# Mutating a minibinder against bacterial aspartate 1-decarboxylase

The target was bacterial aspartate 1-decarboxylase.

Target sequence: MLLTVLKSKIHRAVVTETNLEYVGSITIDEELMEAAEIYPYEQVHVWNITNGSRLITYALKGERGSGVICINGAGAHHNRVGDRVIIAAFAQVEKEKIFSFSPKILLVNAENKIETLLEN

Starting binder sequence: HFLIFRIPDRVDEAYLRRFARRLRRRARRAEDGPLGRALRRVYARVRAALDALGPDGSSDERAMRRLVVSSAVELRRGRREERERRQQ

Computed backbone of the complex, before any changes:
Amino acid sequence: MLLTVLKSKIHRAVVTETNLEYVGSITIDEELMEAAEIYPYEQVHVWNITNGSRLITYALKGERGSGVICINGAGAHHNRVGDRVIIAAFAQVEKEKIFSFSPKILLVNAENKIETLLEN
Amino acid sequence: HFLIFRIPDRVDEAYLRRFARRLRRRARRAEDGPLGRALRRVYARVRAALDALGPDGSSDERAMRRLVVSSAVELRRGRREERERRQQ
């Protein structure tokens, strides 16, 4: 039996840009994606702490080291530059392996640079 | 029991040297396994970066910080792999 569990989380990142005219996605600094083990086109949830909105989209690589978090497409209606968001990815894990599975969690500072790495 | 790896906003040469000393100490004590191998690889990379610094301090703090971040990510993976092997 496969369970859907938290695989990766980027906690309290700052939205740096929105682009209503681009295809629906979220562009994330590649350094953050690598550290969180989030891959291009992987499905991610975006939870806006500032206003409570939630969306599901996919990740695109942003310039490494830029700190970019850009909400593209219709998501731009519900996310503003400066908002704080949680970006979460989930994986399907065999039930028998659940207790050895650990999510990759990042805490970032106000410039979206990695401040803390967590893993159980 | 979370592993916590905190990375300062700025990484200068002094920080990188302290990081390298901690890596060396851990690598010497580590058992042969995924974490031990990761520690040795990361230490070698950090050591090489320190050896490439000039006496005038022509250092790139952003590059040093990226090295510390990538090192932390690799060590996290090695620890996870070692824990998984011990549970088999």

Every structure and every effect on binding described here was predicted by computation, not measured.

## Trial 1: F2R/R76M

With F2R/R76M, predicted affinity rose. In helix 3, binder Arg76 had formed a salt bridge with target Glu119 and a hydrogen bond to the backbone of Ala35. Methionine gave up both, but extended its packing from target Lys104 and Glu119 to Leu117 and Leu118, plausible partners for a flexible, nonpolar side chain. Binder Arg79 picked up the salt bridge. At binder loop position 2, arginine lost phenylalanine's contact with target Glu119 but hydrogen-bonded to Asn120. Either mutation could have driven the gain, and both entered the parent sequence.

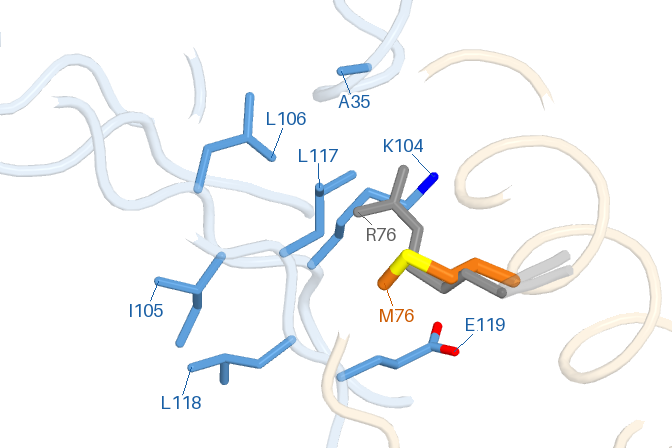
R76M near target Ala35, Lys104 and Leu117 to Glu119, with the old side chain gray, the new one orange and target residues blue. Only one of the repeated predictions is pictured each time, with dashes for its possible hydrogen bonds; some don't hold up in repeat predictions, and the text doesn't count them.

## Trial 2: F5Y/R77L

The calculation strongly disfavored F5Y/R77L, and produced no reliable complex. Binder Phe5 had paired its backbone with target Leu117 and rested against that leucine, while binder Arg77 had formed a salt bridge with target Glu37. A hydroxyl in nonpolar surroundings or the loss of the charge pair could have been responsible.

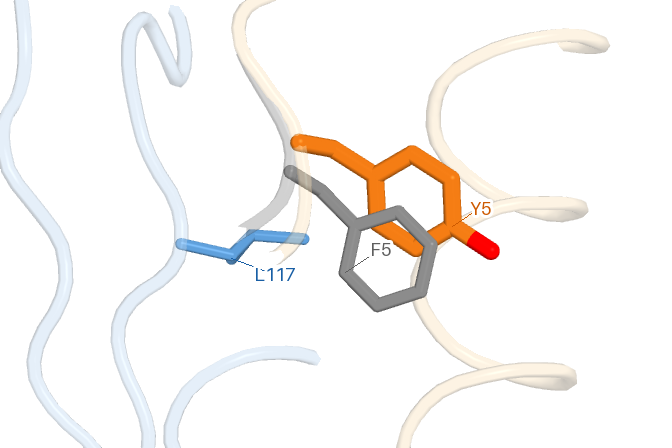
F5Y beside target Leu117.

## Trial 3: V69R/R77K

V69R/R77K was expected to give a much weaker binder, which could not be placed on the target with confidence. Binder Val69 had only grazed target Glu31 and Ile114, and arginine may have been too large for that spot. Lysine kept the charge at binder position 77, though perhaps not the geometry needed to pair with target Glu37.

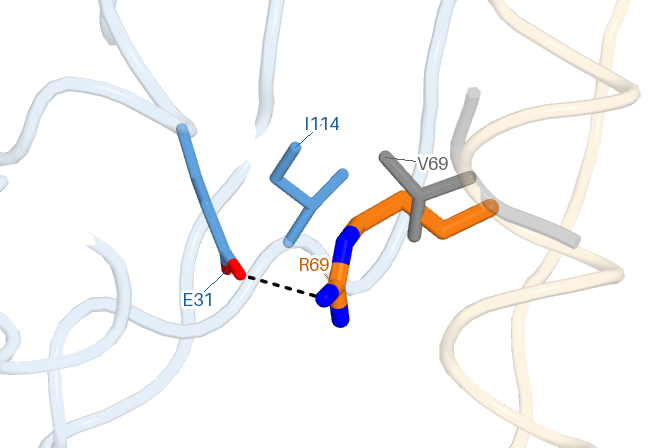
V69R with target Glu31 and Ile114.

## Trial 4: F5Y/R66M/R83G

Predicted affinity fell sharply for F5Y/R66M/R83G, and the binding mode became uncertain. Binder Arg66 had hardly reached target Glu31, but Arg83 had touched target Ser100 and hydrogen-bonded to Ser102 and the Asn120 backbone. Glycine removed that side chain and may have loosened the helix. This second loss involving F5Y cast suspicion on the tyrosine without isolating it.

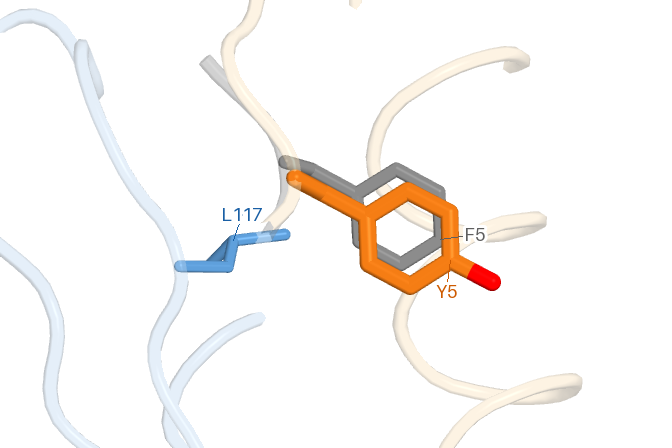
The F5Y mutation and target Leu117.

## Trial 5: I7N/R66I

I7N/R66I was heavily disfavored in the calculation, leaving no dependable structure to inspect. Binder Ile7 had made a backbone hydrogen bond with target Glu115 and packed against Leu117. Asparagine is polar and less suited to a strand, so it may have undermined both, although a cost from R66I could not be excluded.

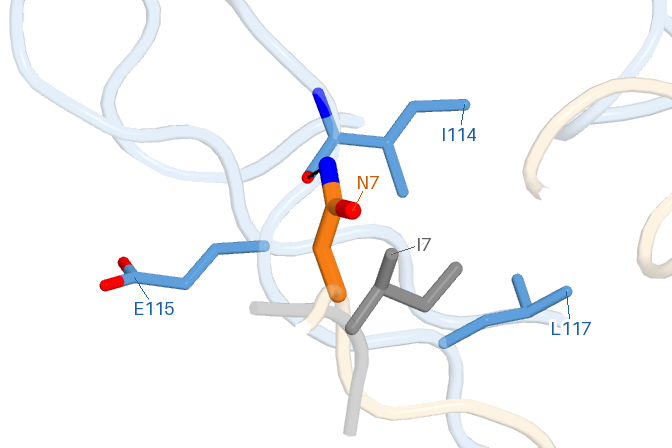
I7N alongside target Ile114, Glu115 and Leu117.

## Trial 6: V73D/R79Y

A large drop in predicted affinity followed V73D/R79Y, with no trustworthy docking arrangement. Binder Val73 had sat against target Ala35, and aspartate would put a negative charge on that nonpolar contact, near target Glu34. Tyrosine at binder position 79 also could not replace arginine's salt bridge to target Glu119.

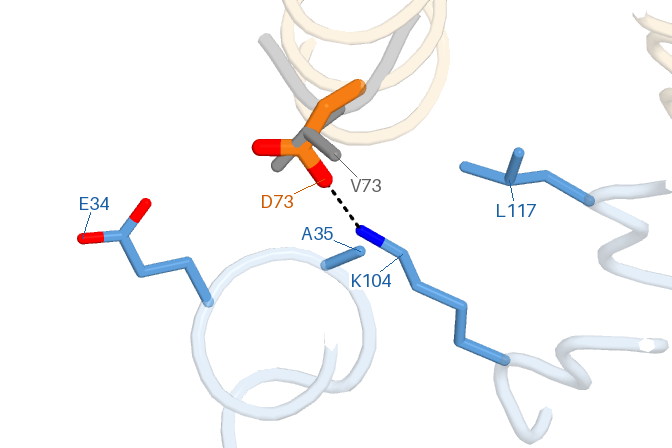
V73D among target Glu34, Ala35, Lys104 and Leu117.

## Trial 7: L3G/M76V

The L3G/M76V variant was expected to bind far more weakly, and its position on the target was unresolved. Binder Leu3 had paired with the backbone of target Glu119, and glycine probably made that strand too flexible. At binder position 76, valine was likely too short to match methionine's reach across target Lys104 and Leu117 to Glu119.

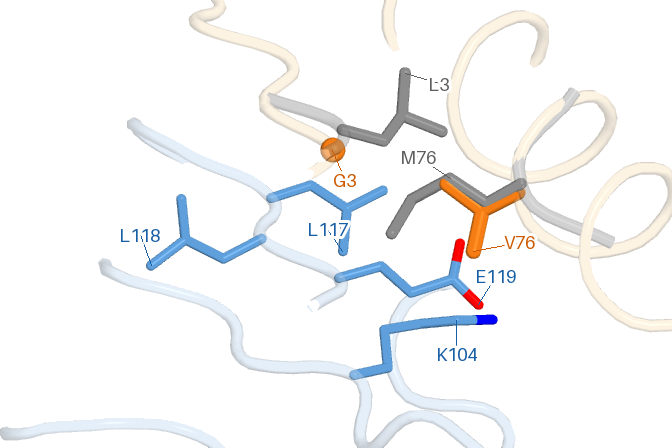
M76V and L3G with target Lys104, Leu117, Leu118 and Glu119.

## Trial 8: L3F/R66S

L3F/R66S raised predicted affinity substantially. Binder Phe3 kept the backbone bond to target Glu119 and, with its broader ring, added packing against Leu117 and Glu119. Binder Ser66 hydrogen-bonded to target Glu31, which arginine had only brushed.

Nearby, binder Val69 settled against target Glu31 and binder Arg77 bonded to the backbone of target Glu34, while binder Phe5, Ile7 and Met76 each lost a packing contact with a target leucine. The aromatic ring and the short polar side chain may both have helped, and both joined the parent sequence.

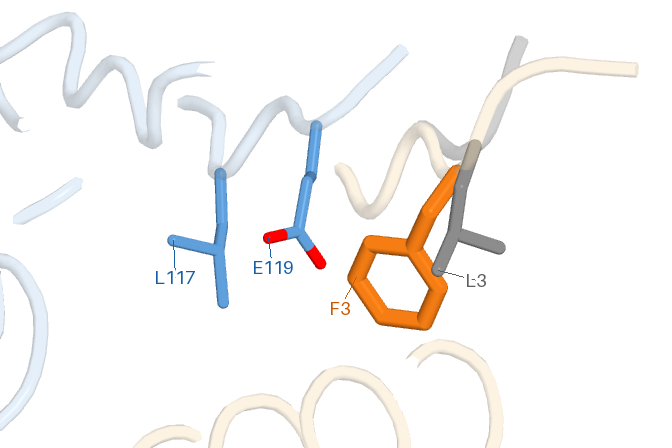
L3F next to target Leu117 and Glu119.

## Trial 9: R2L/V73Y

R2L/V73Y lowered predicted affinity a great deal. Binder Leu2 added contact with target Glu119, and Tyr73 kept its contact with target Ala35 while packing against and hydrogen-bonding to Glu34. However, binder Phe3 lost target Leu117, and binder Arg77 lost its bond to target Glu34. The bulky tyrosine may have displaced its neighbors, but the contacts did not clearly explain so large a loss.

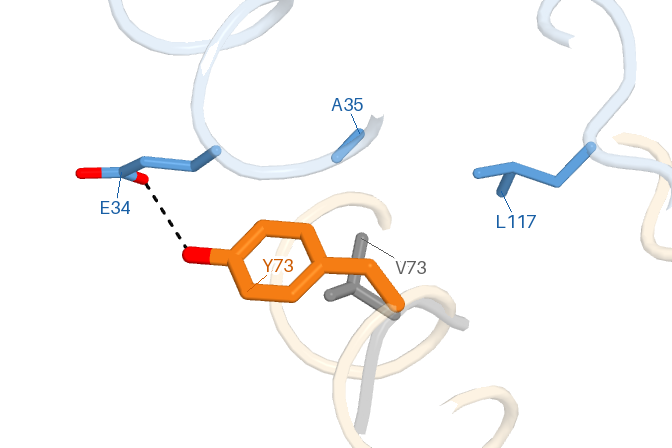
V73Y with target Glu34, Ala35 and Leu117.

## Trial 10: V73M/R79L/R80V

The calculation came out strongly against V73M/R79L/R80V. Binder Met73 still touched target Ala35, but Leu79 lost the hydrogen bond to the backbone of target Glu119, and Val80 lost salt bridges to target Glu37 and Glu119. Removing positive charge from this acidic patch was a likely cause, and binder residues 2, 3 and 76 also lost some packing.

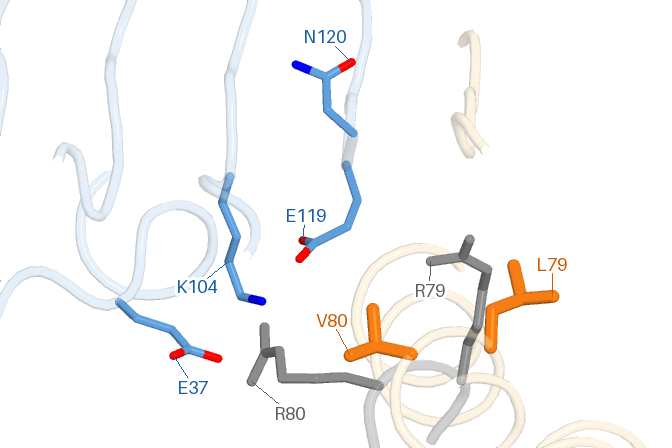
R80V and R79L near target Glu37, Lys104, Glu119 and Asn120.

## Trial 11: F5I/S70R

F5I/S70R was expected to be a weaker binder. Binder Ile5 preserved the backbone bond with target Leu117, and neither serine nor arginine at binder position 70 made a stable target contact. The contacts left this decline unexplained.

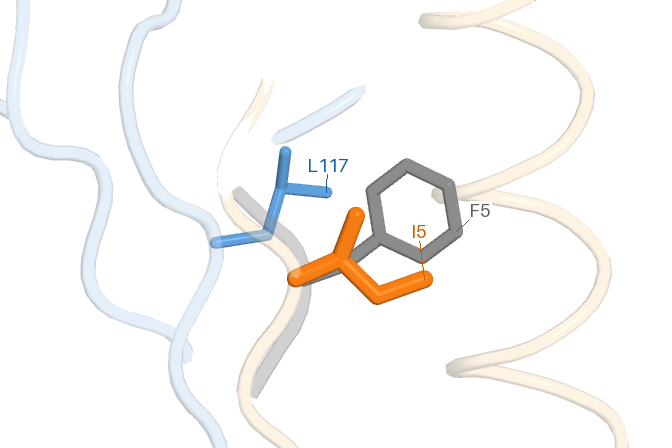
F5I opposite target Leu117.

## Trial 12: R77Q/R80V

With R77Q/R80V, predicted affinity fell steeply. Binder Gln77 scarcely reached target Glu37, losing arginine's salt bridge there and its bond to the Glu34 backbone, and binder Val80 again gave up both salt bridges. Binder Arg79 and Arg83 formed new ones to target Glu119 without rescuing the design, which suggested that pairing with Glu37 mattered.

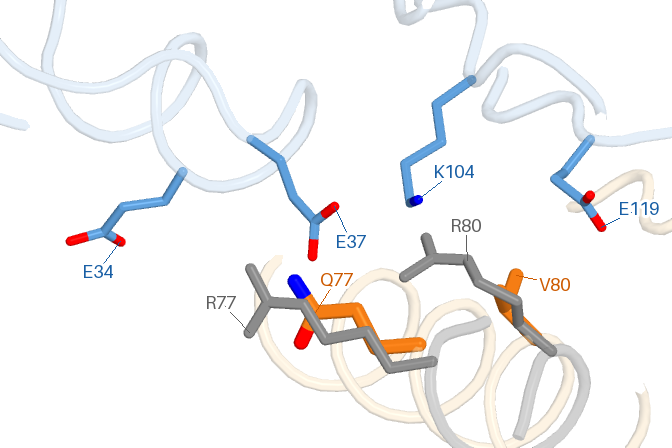
R80V and R77Q with target Glu34, Glu37, Lys104 and Glu119.

## Trial 13: I4E/L35Y/S70R

The calculation favored I4E/L35Y/S70R. Binder Glu4 lay against target Leu118 as isoleucine had, position 35 in binder helix 2 still made no lasting target contact, and binder Arg70 approached the similarly charged target Arg64.

The gain may have been indirect: binder Arg62 acquired a salt bridge to target Glu63 and contact with Gly65, and binder Ile7 packed against target Ile114, although binder Asp9 and Arg77 each lost a hydrogen bond. No single mutation could be credited, and all three were carried into the parent sequence.

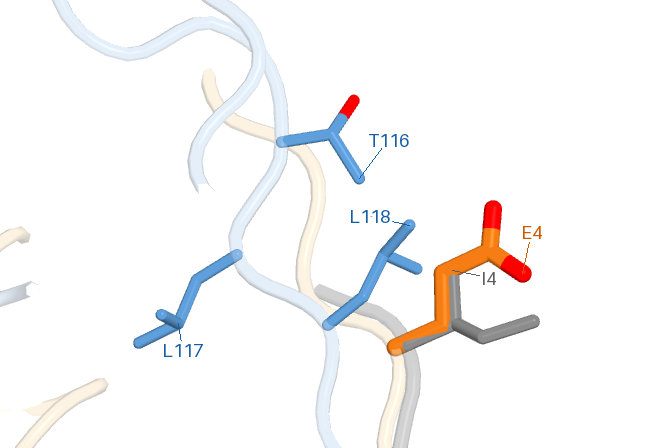
I4E beside target Thr116, Leu117 and Leu118.

## Trial 14: R65Q/R80H/R83Y

A much weaker binder was predicted from R65Q/R80H/R83Y. Binder Gln65 lost the hydrogen bond to the backbone of target Ile114, and binder Tyr83 traded a bond to target Asn120 for packing against Ser100. Binder His80 hydrogen-bonded to target Glu119 but, being mostly neutral, replaced neither salt bridge. New hydrogen bonds from binder His1 and Arg2 apparently did not compensate.

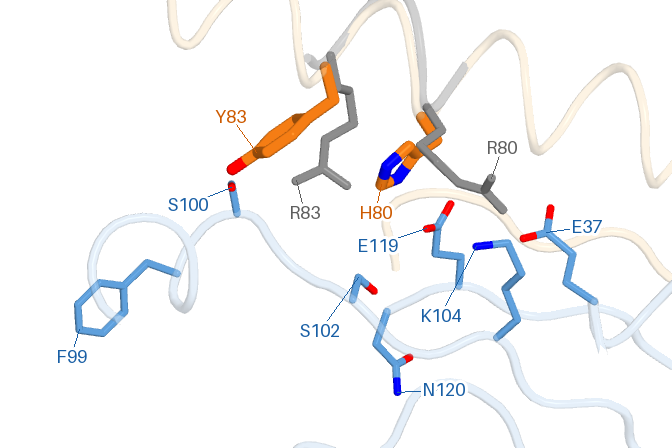
R80H and R83Y near target Glu37, Ser100, Glu119 and Asn120.

## Trial 15: I7A/R79M/R80I

I7A/R79M/R80I cut predicted affinity severely. Binder Ala7 kept its backbone pairing with target Glu115 but no longer reached Ile114, and binder Met79 made no steady contact. Binder Ile80 packed against target Lys104 and Glu119, yet nonpolar contact seemed a poor substitute for the lost salt bridges.

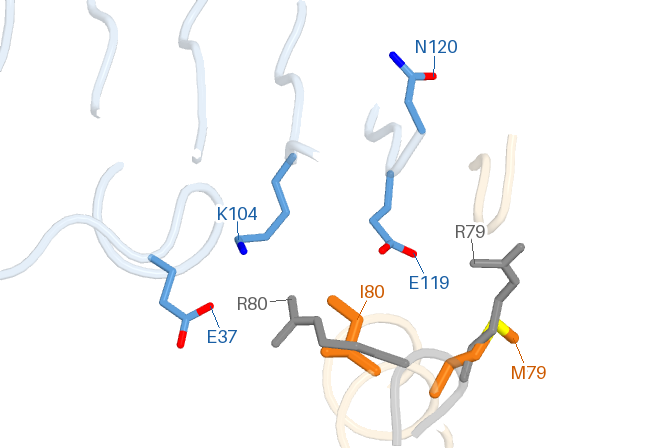
R80I and R79M with target Glu37, Lys104, Glu119 and Asn120.

## Trial 16: R79N/R80H

R79N/R80H was disfavored by the calculation. The shorter binder Asn79 lost the bond to the backbone of target Glu119, and binder His80 again offered a hydrogen bond in place of salt bridges. Polarity alone appeared insufficient without arginine's length and charge.

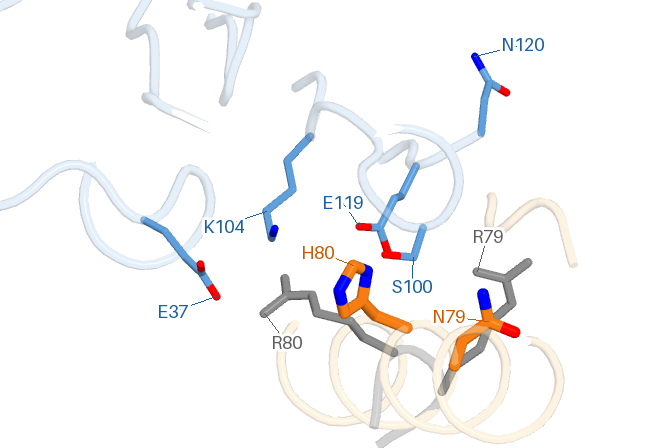
R80H and R79N around target Glu37, Lys104 and Glu119.

## The final design and what the target wants

The best design came from trial 13 and combined F2R/L3F/I4E/L35Y/R66S/S70R/R76M. It had a confidently modelled interface and was expected to be a much stronger binder than the start.

Final sequence: HRFEFRIPDRVDEAYLRRFARRLRRRARRAEDGPYGRALRRVYARVRAALDALGPDGSSDERAMRSLVVRSAVELMRGRREERERRQQ

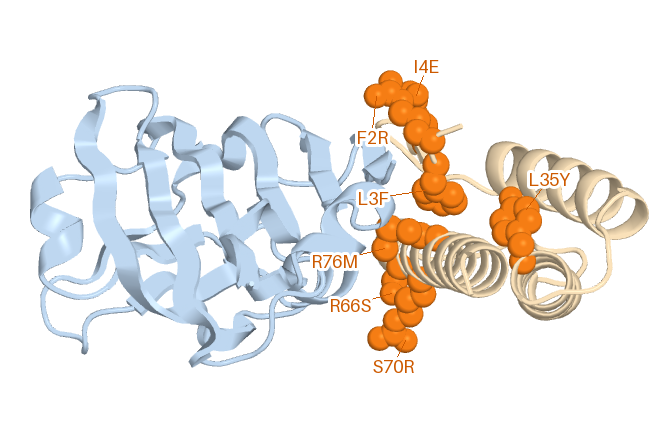
The final complex, with the target pale blue, the binder pale orange and side chains that differ from the start as orange spheres.

The predictions favored a binder strand whose positions 3, 5 and 7 paired with the backbone of target Glu119, Leu117 and Glu115, carrying phenylalanine, phenylalanine and isoleucine respectively. On binder helix 3, they favored serine at 66 near target Glu31, compact valines at 69 and 73, and methionine at 76 against target Lys104 and Leu117. Arginines completed the preferred interface: binder 77 and 80 at the acidic patch of target Glu37 and Glu119, binder 62 at target Glu63, and binder 65, 79 and 83 bonding to the target backbone.

The calculation disfavored every variant that replaced binder Phe5, Val73, Arg77, Arg79 or Arg80, or that put glycine, alanine or asparagine at the paired strand positions. Those changes looked best avoided, with the caution that each was tested only alongside other mutations.